Substitutions in a nanobody against a lysine-specific metallo-endopeptidase domain

The target is a lysine-specific metallo-endopeptidase domain-containing protein from Burkholderiaceae.

Target sequence: MGNQTTVAETTTNTIAGSQHFADVDLRPICENMTNPEFRAVFAKAQAKAIEKLDARVVSLQRWSQYEKDRVFKWFGRADEATRMHLLTGLTKVVKVVRSFNENNVVRTGSAADLATGCTPNPVGTDGEAAHVCAPDTATHTIAISARFCTMRPWTANADSHVSTIIHEATHFHDTMSSTDDQYTITRFLPEWGRSHPVLAINNADSIAGYVVDGD

Starting nanobody, numbered sequentially along the chain: QVQLQESGGGLVQAGSSLRLACAATGSISSIQQMGWYRQAPGKQRGMVAIILSTGGTLYADSVKGRFTISRDNAKNTVYLQMNSLKPEDTATYYCHAILRDERRYSRPGGHYWGQGTQVTVSS

A model of the two together, with the target as the first chain:
Amino acid sequence: MGNQTTVAETTTNTIAGSQHFADVDLRPICENMTNPEFRAVFAKAQAKAIEKLDARVVSLQRWSQYEKDRVFKWFGRADEATRMHLLTGLTKVVKVVRSFNENNVVRTGSAADLATGCTPNPVGTDGEAAHVCAPDTATHTIAISARFCTMRPWTANADSHVSTIIHEATHFHDTMSSTDDQYTITRFLPEWGRSHPVLAINNADSIAGYVVDGD
Amino acid sequence: QVQLQESGGGLVQAGSSLRLACAATGSISSIQQMGWYRQAPGKQRGMVAIILSTGGTLYADSVKGRFTISRDNAKNTVYLQMNSLKPEDTATYYCHAILRDERRYSRPGGHYWGQGTQVTVSS
């Protein structure tokens, strides 16, 4: 992996005569685009995620019959406890999504990803679009995997960059501590949620699906 | 490995209260959800109450207003305060937990069950 290049040679003020070399990870986050192209793709999806999250928070505050029906569609319950769980959780999620930037949106397996303290999953469990280390409430680092790089940017009814960003942000301990009981946003996920309200209430893709769903 | 141990069950008269406790031991820093389920003879096991790691709670309609779930994070113990008990509440009560290995980028939660504690409410 010959992707590192020395980008600076300086004498530090802490050791006379020493040279300090900054190692830059030149490996692209996505193999099919440059890092500047990835940053533009991510920023667009991030902006859309914030738009959808903000709208959902407002609708949960208003709590009209329309929003009760939408919450029931996805979670099989539309009581006050469910409303407050989603409202408080998504308010925290949007704050984290706003904080994503070039420092905490990284490549899976990079030094920054590993510094969060989680261990890579065993070989042969790949296929994820992204991951986070749920206890990482200090940096909120999201690590991008190959599937994200070929995924569609946006849709209201399937997995996308937008729903992936929301999904991962729900996992942090200081947002929703969500689980992964049922994967993949499809037209059948709401039916699963109505049949499993205890699991759906904190299932990451059910929450992301609810947020991105059409109005 | 997580082990769940229930206590507090017993035989009581209708209108009485009981407090169930479920202590989690082992790798408990990764508990994402705890709760209580119950199963009466001839019936399917059903949710009674759950508490999320964020503090949110959900209850079965049949126990709302009478039962309260709570968690002592320092002791990794979940409680079910059961007030105004009815004969219909007679069941084996099982503690349940969903765990994640926080040392891994794990998404799937592991499900763990206690052995159960009997609650019998006589009229």

All structures are computed rather than measured, as is every judgment that binding rises, falls or holds.

The first round changes the binder's glycine 109, a CDR3 residue with no steady target contact, to proline. Carrying this substitution, the binder is predicted to attach more firmly. Pro109 rests against the target's Asp181, and its ring may also stiffen the loop. This becomes the best design so far.

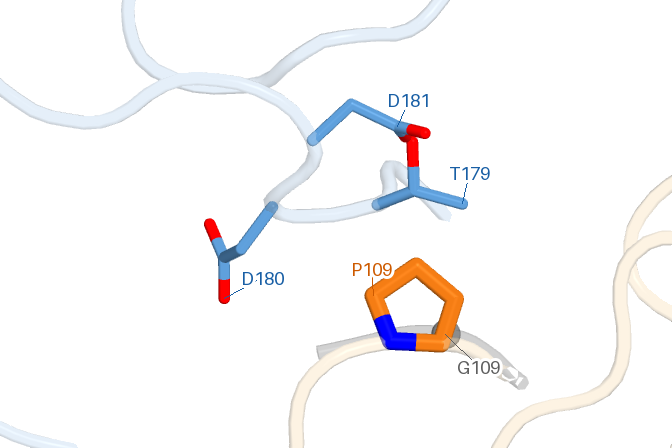
Glycine 109 to proline near Thr179, Asp180 and Asp181, with the old side chain gray, the new one orange and target residues blue. These views use one predicted model apiece and draw its polar contacts as dashes; a bond that most other predictions lack is treated as absent in the text.

The next round changes glutamate 102 to histidine and arginine 103 to serine in CDR3. Glu102 touches the target's Pro135 and hydrogen bonds to His173, while Arg103 pairs its backbone with target Thr119. When both are introduced, the modelled complex is far weaker. No reliable pose emerges, so neither substitution can be singled out, and both are dropped.

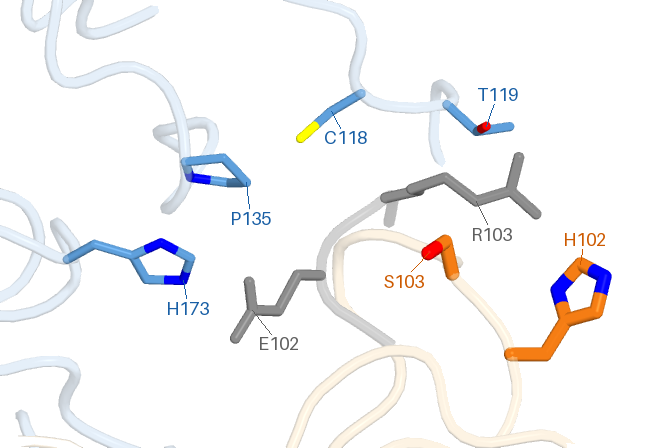
Glutamate 102 to histidine and arginine 103 to serine, laid onto the earlier pose near target Thr119, Pro135 and His173.

In CDR2, glycine 56, which has no lasting contact, goes to phenylalanine. Given this substitution, the binder is expected to bind better. The ring lies against Ala81 and His85 on a target helix, probably covering surface that glycine leaves bare. Phe56 is carried forward, although the binder's Tyr105 loses a hydrogen bond to the backbone of target Asp113.

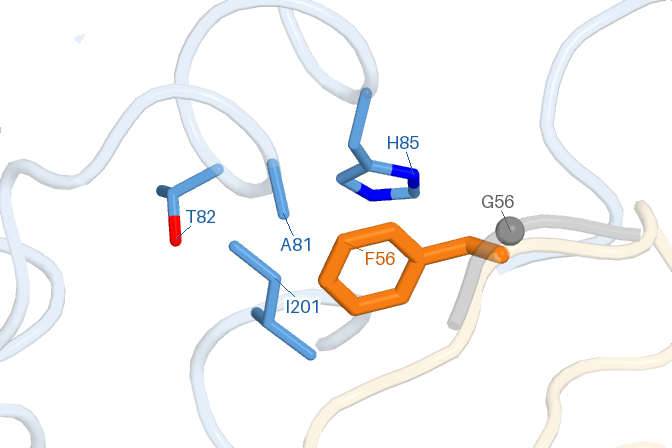
Glycine 56 to phenylalanine beside target Ala81 and His85.

Nearby, the binder's leucine 58, which leans on target Arg77, changes to glutamate. This is expected to weaken the complex. Glu58 still touches Arg77 but sits close to the target's Asp79, and repulsion between the two acids is a plausible cause. Leucine stays.

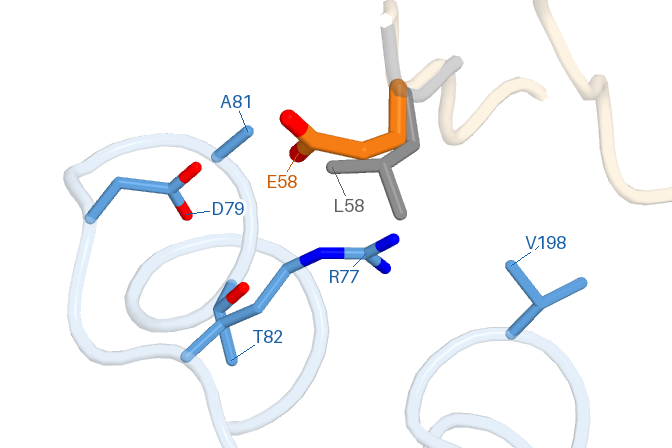
Leucine 58 to glutamate near target Arg77 and Asp79.

Two CDR2 substitutions follow: threonine 54 to asparagine and leucine 58 to isoleucine. The old residues touch target Met176 and Arg77, respectively. With this pair, predicted binding weakens. Ile58 keeps its contact, while Asn54 trades Met176 for a hydrogen bond to target His85. The lost packing may matter, but so may isoleucine's different branching. Neither is kept.

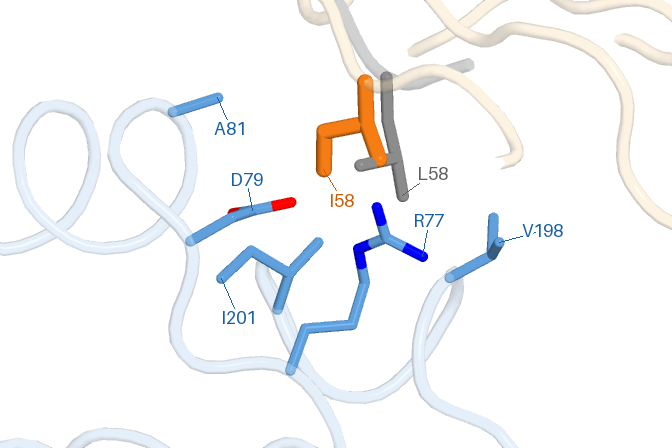
Leucine 58 to isoleucine near target Arg77, Val198 and Ile201.

The binder's phenylalanine 56, set against target Ala81 and His85, now becomes tyrosine. Carrying it, the binder is predicted to attach about as firmly. Tyr56 keeps both contacts and also reaches Ile201, suggesting that the shared ring does the useful work. Phenylalanine remains.

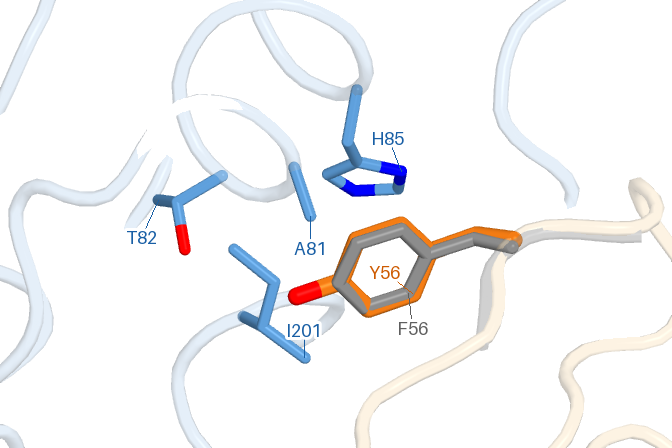
Phenylalanine 56 to tyrosine among target Ala81, His85 and Ile201.

Back in CDR3, proline 109, which touches target Asp180 and Asp181, goes to aspartate. The computed complex is essentially no different. Asp109 meets Thr179 and hydrogen bonds to the Asp180 backbone, gains that may offset placing a negative charge near Asp181. Proline is retained.

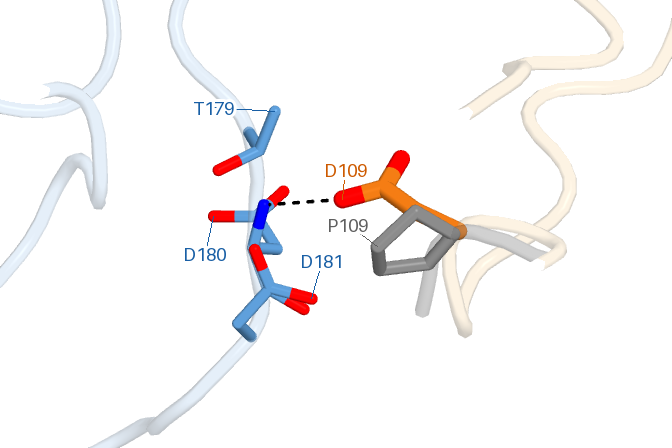
Proline 109 to aspartate beside target Thr179, Asp180 and Asp181.

The next round combines glutamine 32 to asparagine in CDR1 with arginine 104 to threonine in CDR3. Gln32 rests on target Thr179, and Arg104 only grazes Thr119, Asn121 and Pro122. Given both, the binder is predicted to bind better. Asn32 keeps Thr179 and hydrogen bonds to the target's Ser177 backbone, while Thr104 just brushes Asn121. Elsewhere, binder Ser106 gains a hydrogen bond to target Tyr183, and binder Arg100 and His111 each lose one. The shorter amide may fit better, but the credit belongs to the pair, and both enter the best design so far.

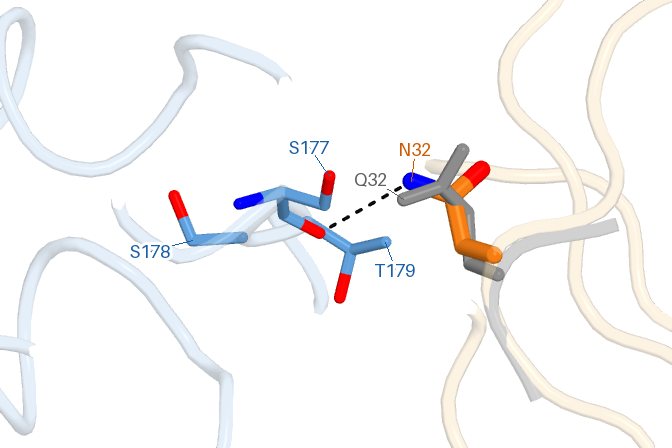
Glutamine 32 to asparagine near target Ser177 and Thr179.

Tyrosine 105 of CDR3 changes to arginine. The tyrosine nestles among target Cys118, Thr119, Pro120, His131 and Val132. The substitution is expected to leave the complex about as strong. Arg105 forms a salt bridge with Asp113 and hydrogen bonds to His131 and the Cys118 backbone, so polar contacts apparently make up for reduced packing. It is not adopted.

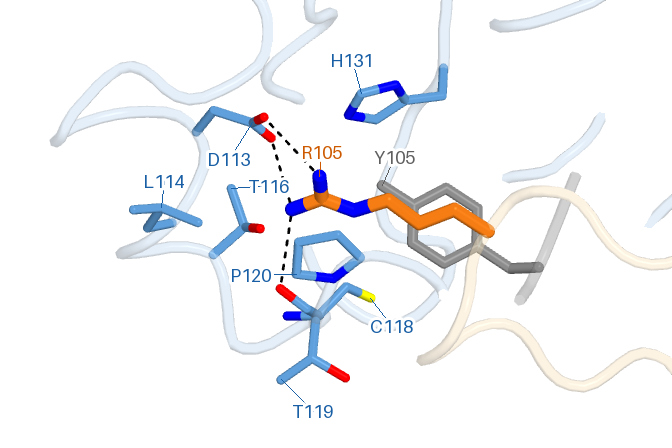
Tyrosine 105 to arginine near target Asp113, Cys118 and His131.

From the same contacts, the binder's tyrosine 105 goes instead to methionine. With this substitution, predicted binding holds steady. Met105 lies against target Cys118, His131, Val132 and Cys133, so the site does not seem to require an aromatic ring. Tyrosine stays.

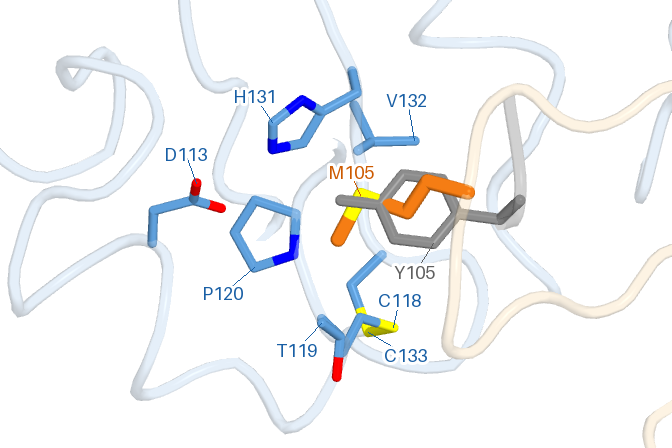
Tyrosine 105 to methionine near target Cys118, His131, Val132 and Cys133.

Next come the binder's threonine 54 to alanine and glutamate 102 to serine. Thr54 touches target Met176, whereas Glu102 now only skims Thr119. Carrying both, the binder is predicted to attach less firmly. Neither smaller residue holds a steady contact, and binder Arg100 loses its salt bridge to target Asp180. Either truncation could be responsible, and both are discarded.

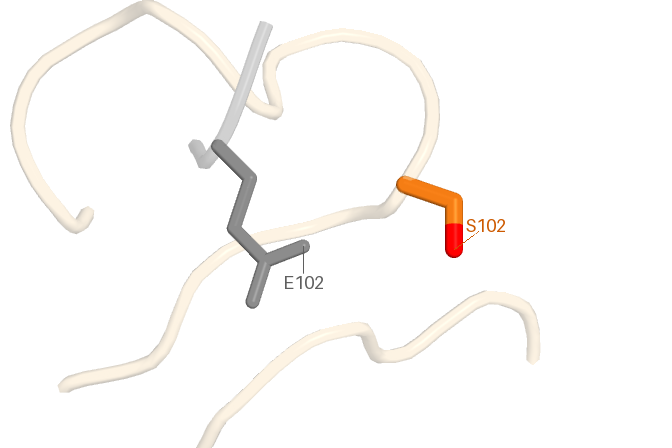
Glutamate 102 to serine, with the old binder laid onto the new pose and no target residue close enough to draw.

In CDR2, leucine 52, which sits against target Asn202, becomes isoleucine. When this is introduced, the modelled complex is weaker. Ile52 still touches Asn202, while binder Pro109 loses target Thr179 and binder His111 gains a hydrogen bond to Asp181. These contacts offer no clear explanation, though branching nearer the backbone may fit poorly. Leucine is kept.

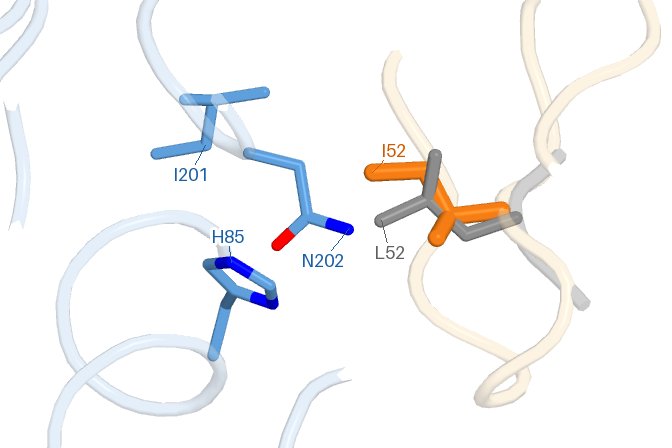
Leucine 52 to isoleucine near target His85, Ile201 and Asn202.

Also in CDR2, threonine 54 goes to isoleucine and tyrosine 59 to glutamate. Thr54 contacts target Met176, and Tyr59 lightly touches Arg77. Given this pair, the binder is expected to bind worse. Ile54 preserves the Met176 contact, while Glu59 makes no steady one. Touching Met176 therefore does not guarantee a good outcome, although the cost could come from either position. Both are set aside.

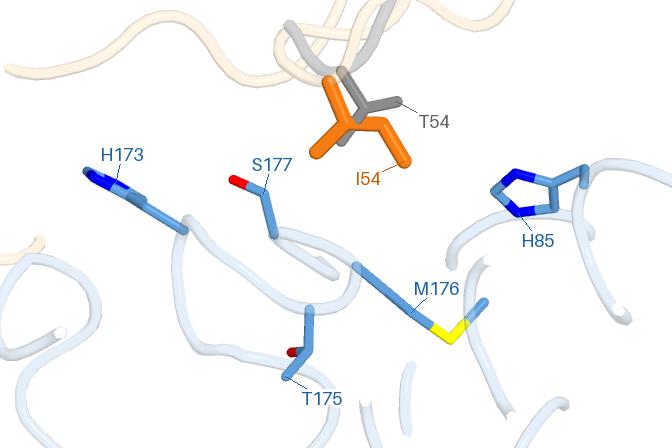
Threonine 54 to isoleucine near target Met176 and Ser177.

The following round pairs the binder's phenylalanine 56 to tyrosine with tyrosine 105 to leucine. Phe56 covers target Ala81, His85 and Ile201, and Tyr105 occupies its site by Cys118 and His131. Together they are expected to leave binding about unchanged. Tyr56 adds a hydrogen bond to Thr82, while Leu105 keeps only Cys118 and His131. Every residue tried at 105 touches those two, which may be what counts. The pair is not carried forward.

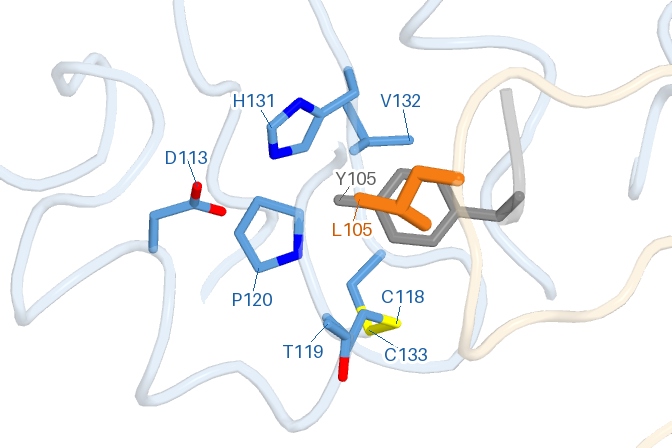
Tyrosine 105 to leucine near target Cys118 and His131.

In CDR3, arginine 103 changes to threonine and proline 109 returns to glycine. Arg103 grazes target Thr119 and Asn121, while Pro109 lies along Thr179, Asp180 and Asp181. With both, predicted binding weakens. Thr103 pairs its backbone with Thr119, but Gly109 has no steady contact, and binder Arg100 loses its salt bridge. Losing proline is a likely cause given the first round, though threonine may contribute. Neither is retained.

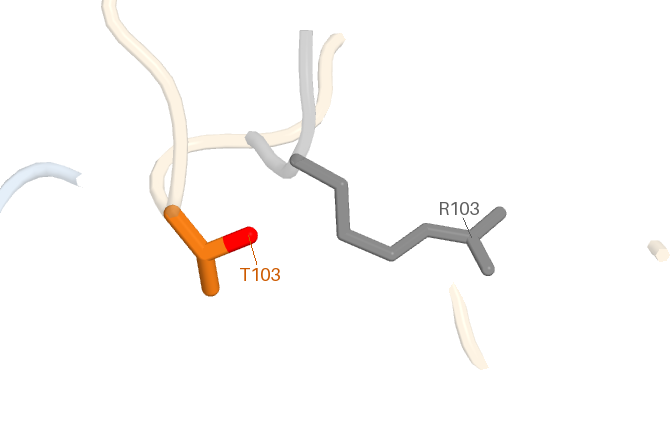
Arginine 103 to threonine, with the old binder laid onto the new pose and no target residue near enough to show.

Serine 30 in CDR1 then goes to phenylalanine, along with aspartate 101 to serine in CDR3. Ser30 brushes target His173, and Asp101 has no stable contact. Carrying the pair, the binder is predicted to attach more firmly. Phe30 lies against His173 and Ser177, while Ser101 stays out of contact. Binder Arg103 gains contacts with target Thr116, Cys118 and Thr119, although Arg100 again loses its salt bridge. The ring plausibly helps, but removing the aspartate could also resettle CDR3. Both join the best design so far.

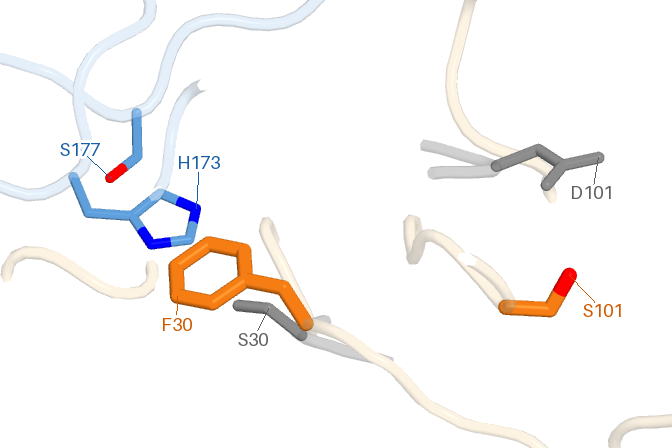
Serine 30 to phenylalanine and aspartate 101 to serine, with target His173 and Ser177.

Arginine 107 of CDR3, in glancing contact with target Asn121 and Pro122, becomes asparagine. When this is introduced, the computed complex is much the same. Asn107 sits against Asn121 and hydrogen bonds to it, with no evident benefit, perhaps because such a bond merely replaces one to water. Arginine stays.

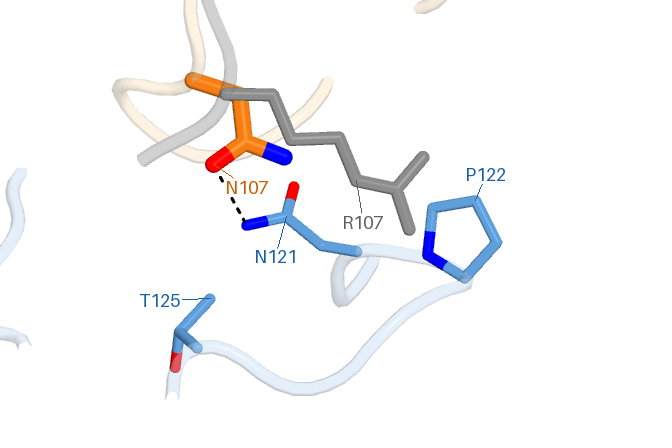
Arginine 107 to asparagine near target Asn121 and Pro122.

The best design overall carries Phe30, Asn32, Phe56, Ser101, Thr104 and Pro109. It is predicted to bind far better than the starting nanobody, with a confidently modelled interface.

Final sequence: QVQLQESGGGLVQAGSSLRLACAATGSISFINQMGWYRQAPGKQRGMVAIILSTGFTLYADSVKGRFTISRDNAKNTVYLQMNSLKPEDTATYYCHAILRSERTYSRPPGHYWGQGTQVTVSS

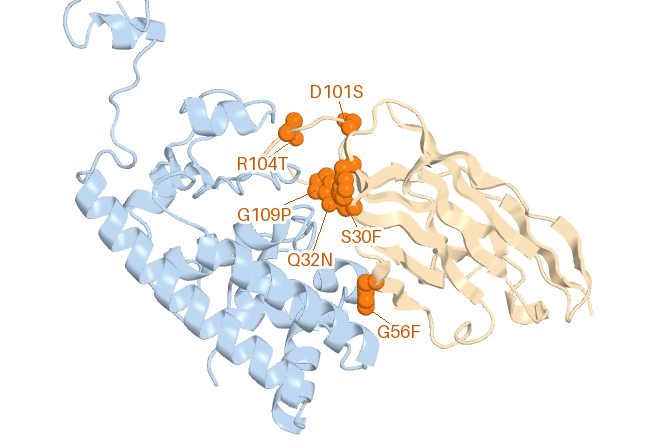
The final complex, with the target pale blue, the binder pale orange and side chains that differ from the start as orange spheres.

Against this target, the predictions favor largely nonpolar coverage of the helices. That means an aromatic ring at binder position 56 over target Ala81, His85 and Ile201, and leucines at 52 and 58 against Asn202 and Arg77. The binder's Met47 and Ile50, never varied, cover target Val198.

Along the target loop from His173 to Asp181, they favor binder Phe30 and Asn32, each tested only with a partner substitution, and proline or aspartate over glycine at 109. Binder position 105 should reach target Cys118 and His131, which tyrosine, arginine, methionine and leucine all do with similar results.

The predictions discourage glutamate at binder position 58, near target Asp79, and isoleucine at 52. They also argue for keeping the binder's Thr54, Glu102 and Arg103, since every variant replacing them fares worse, though none was changed alone.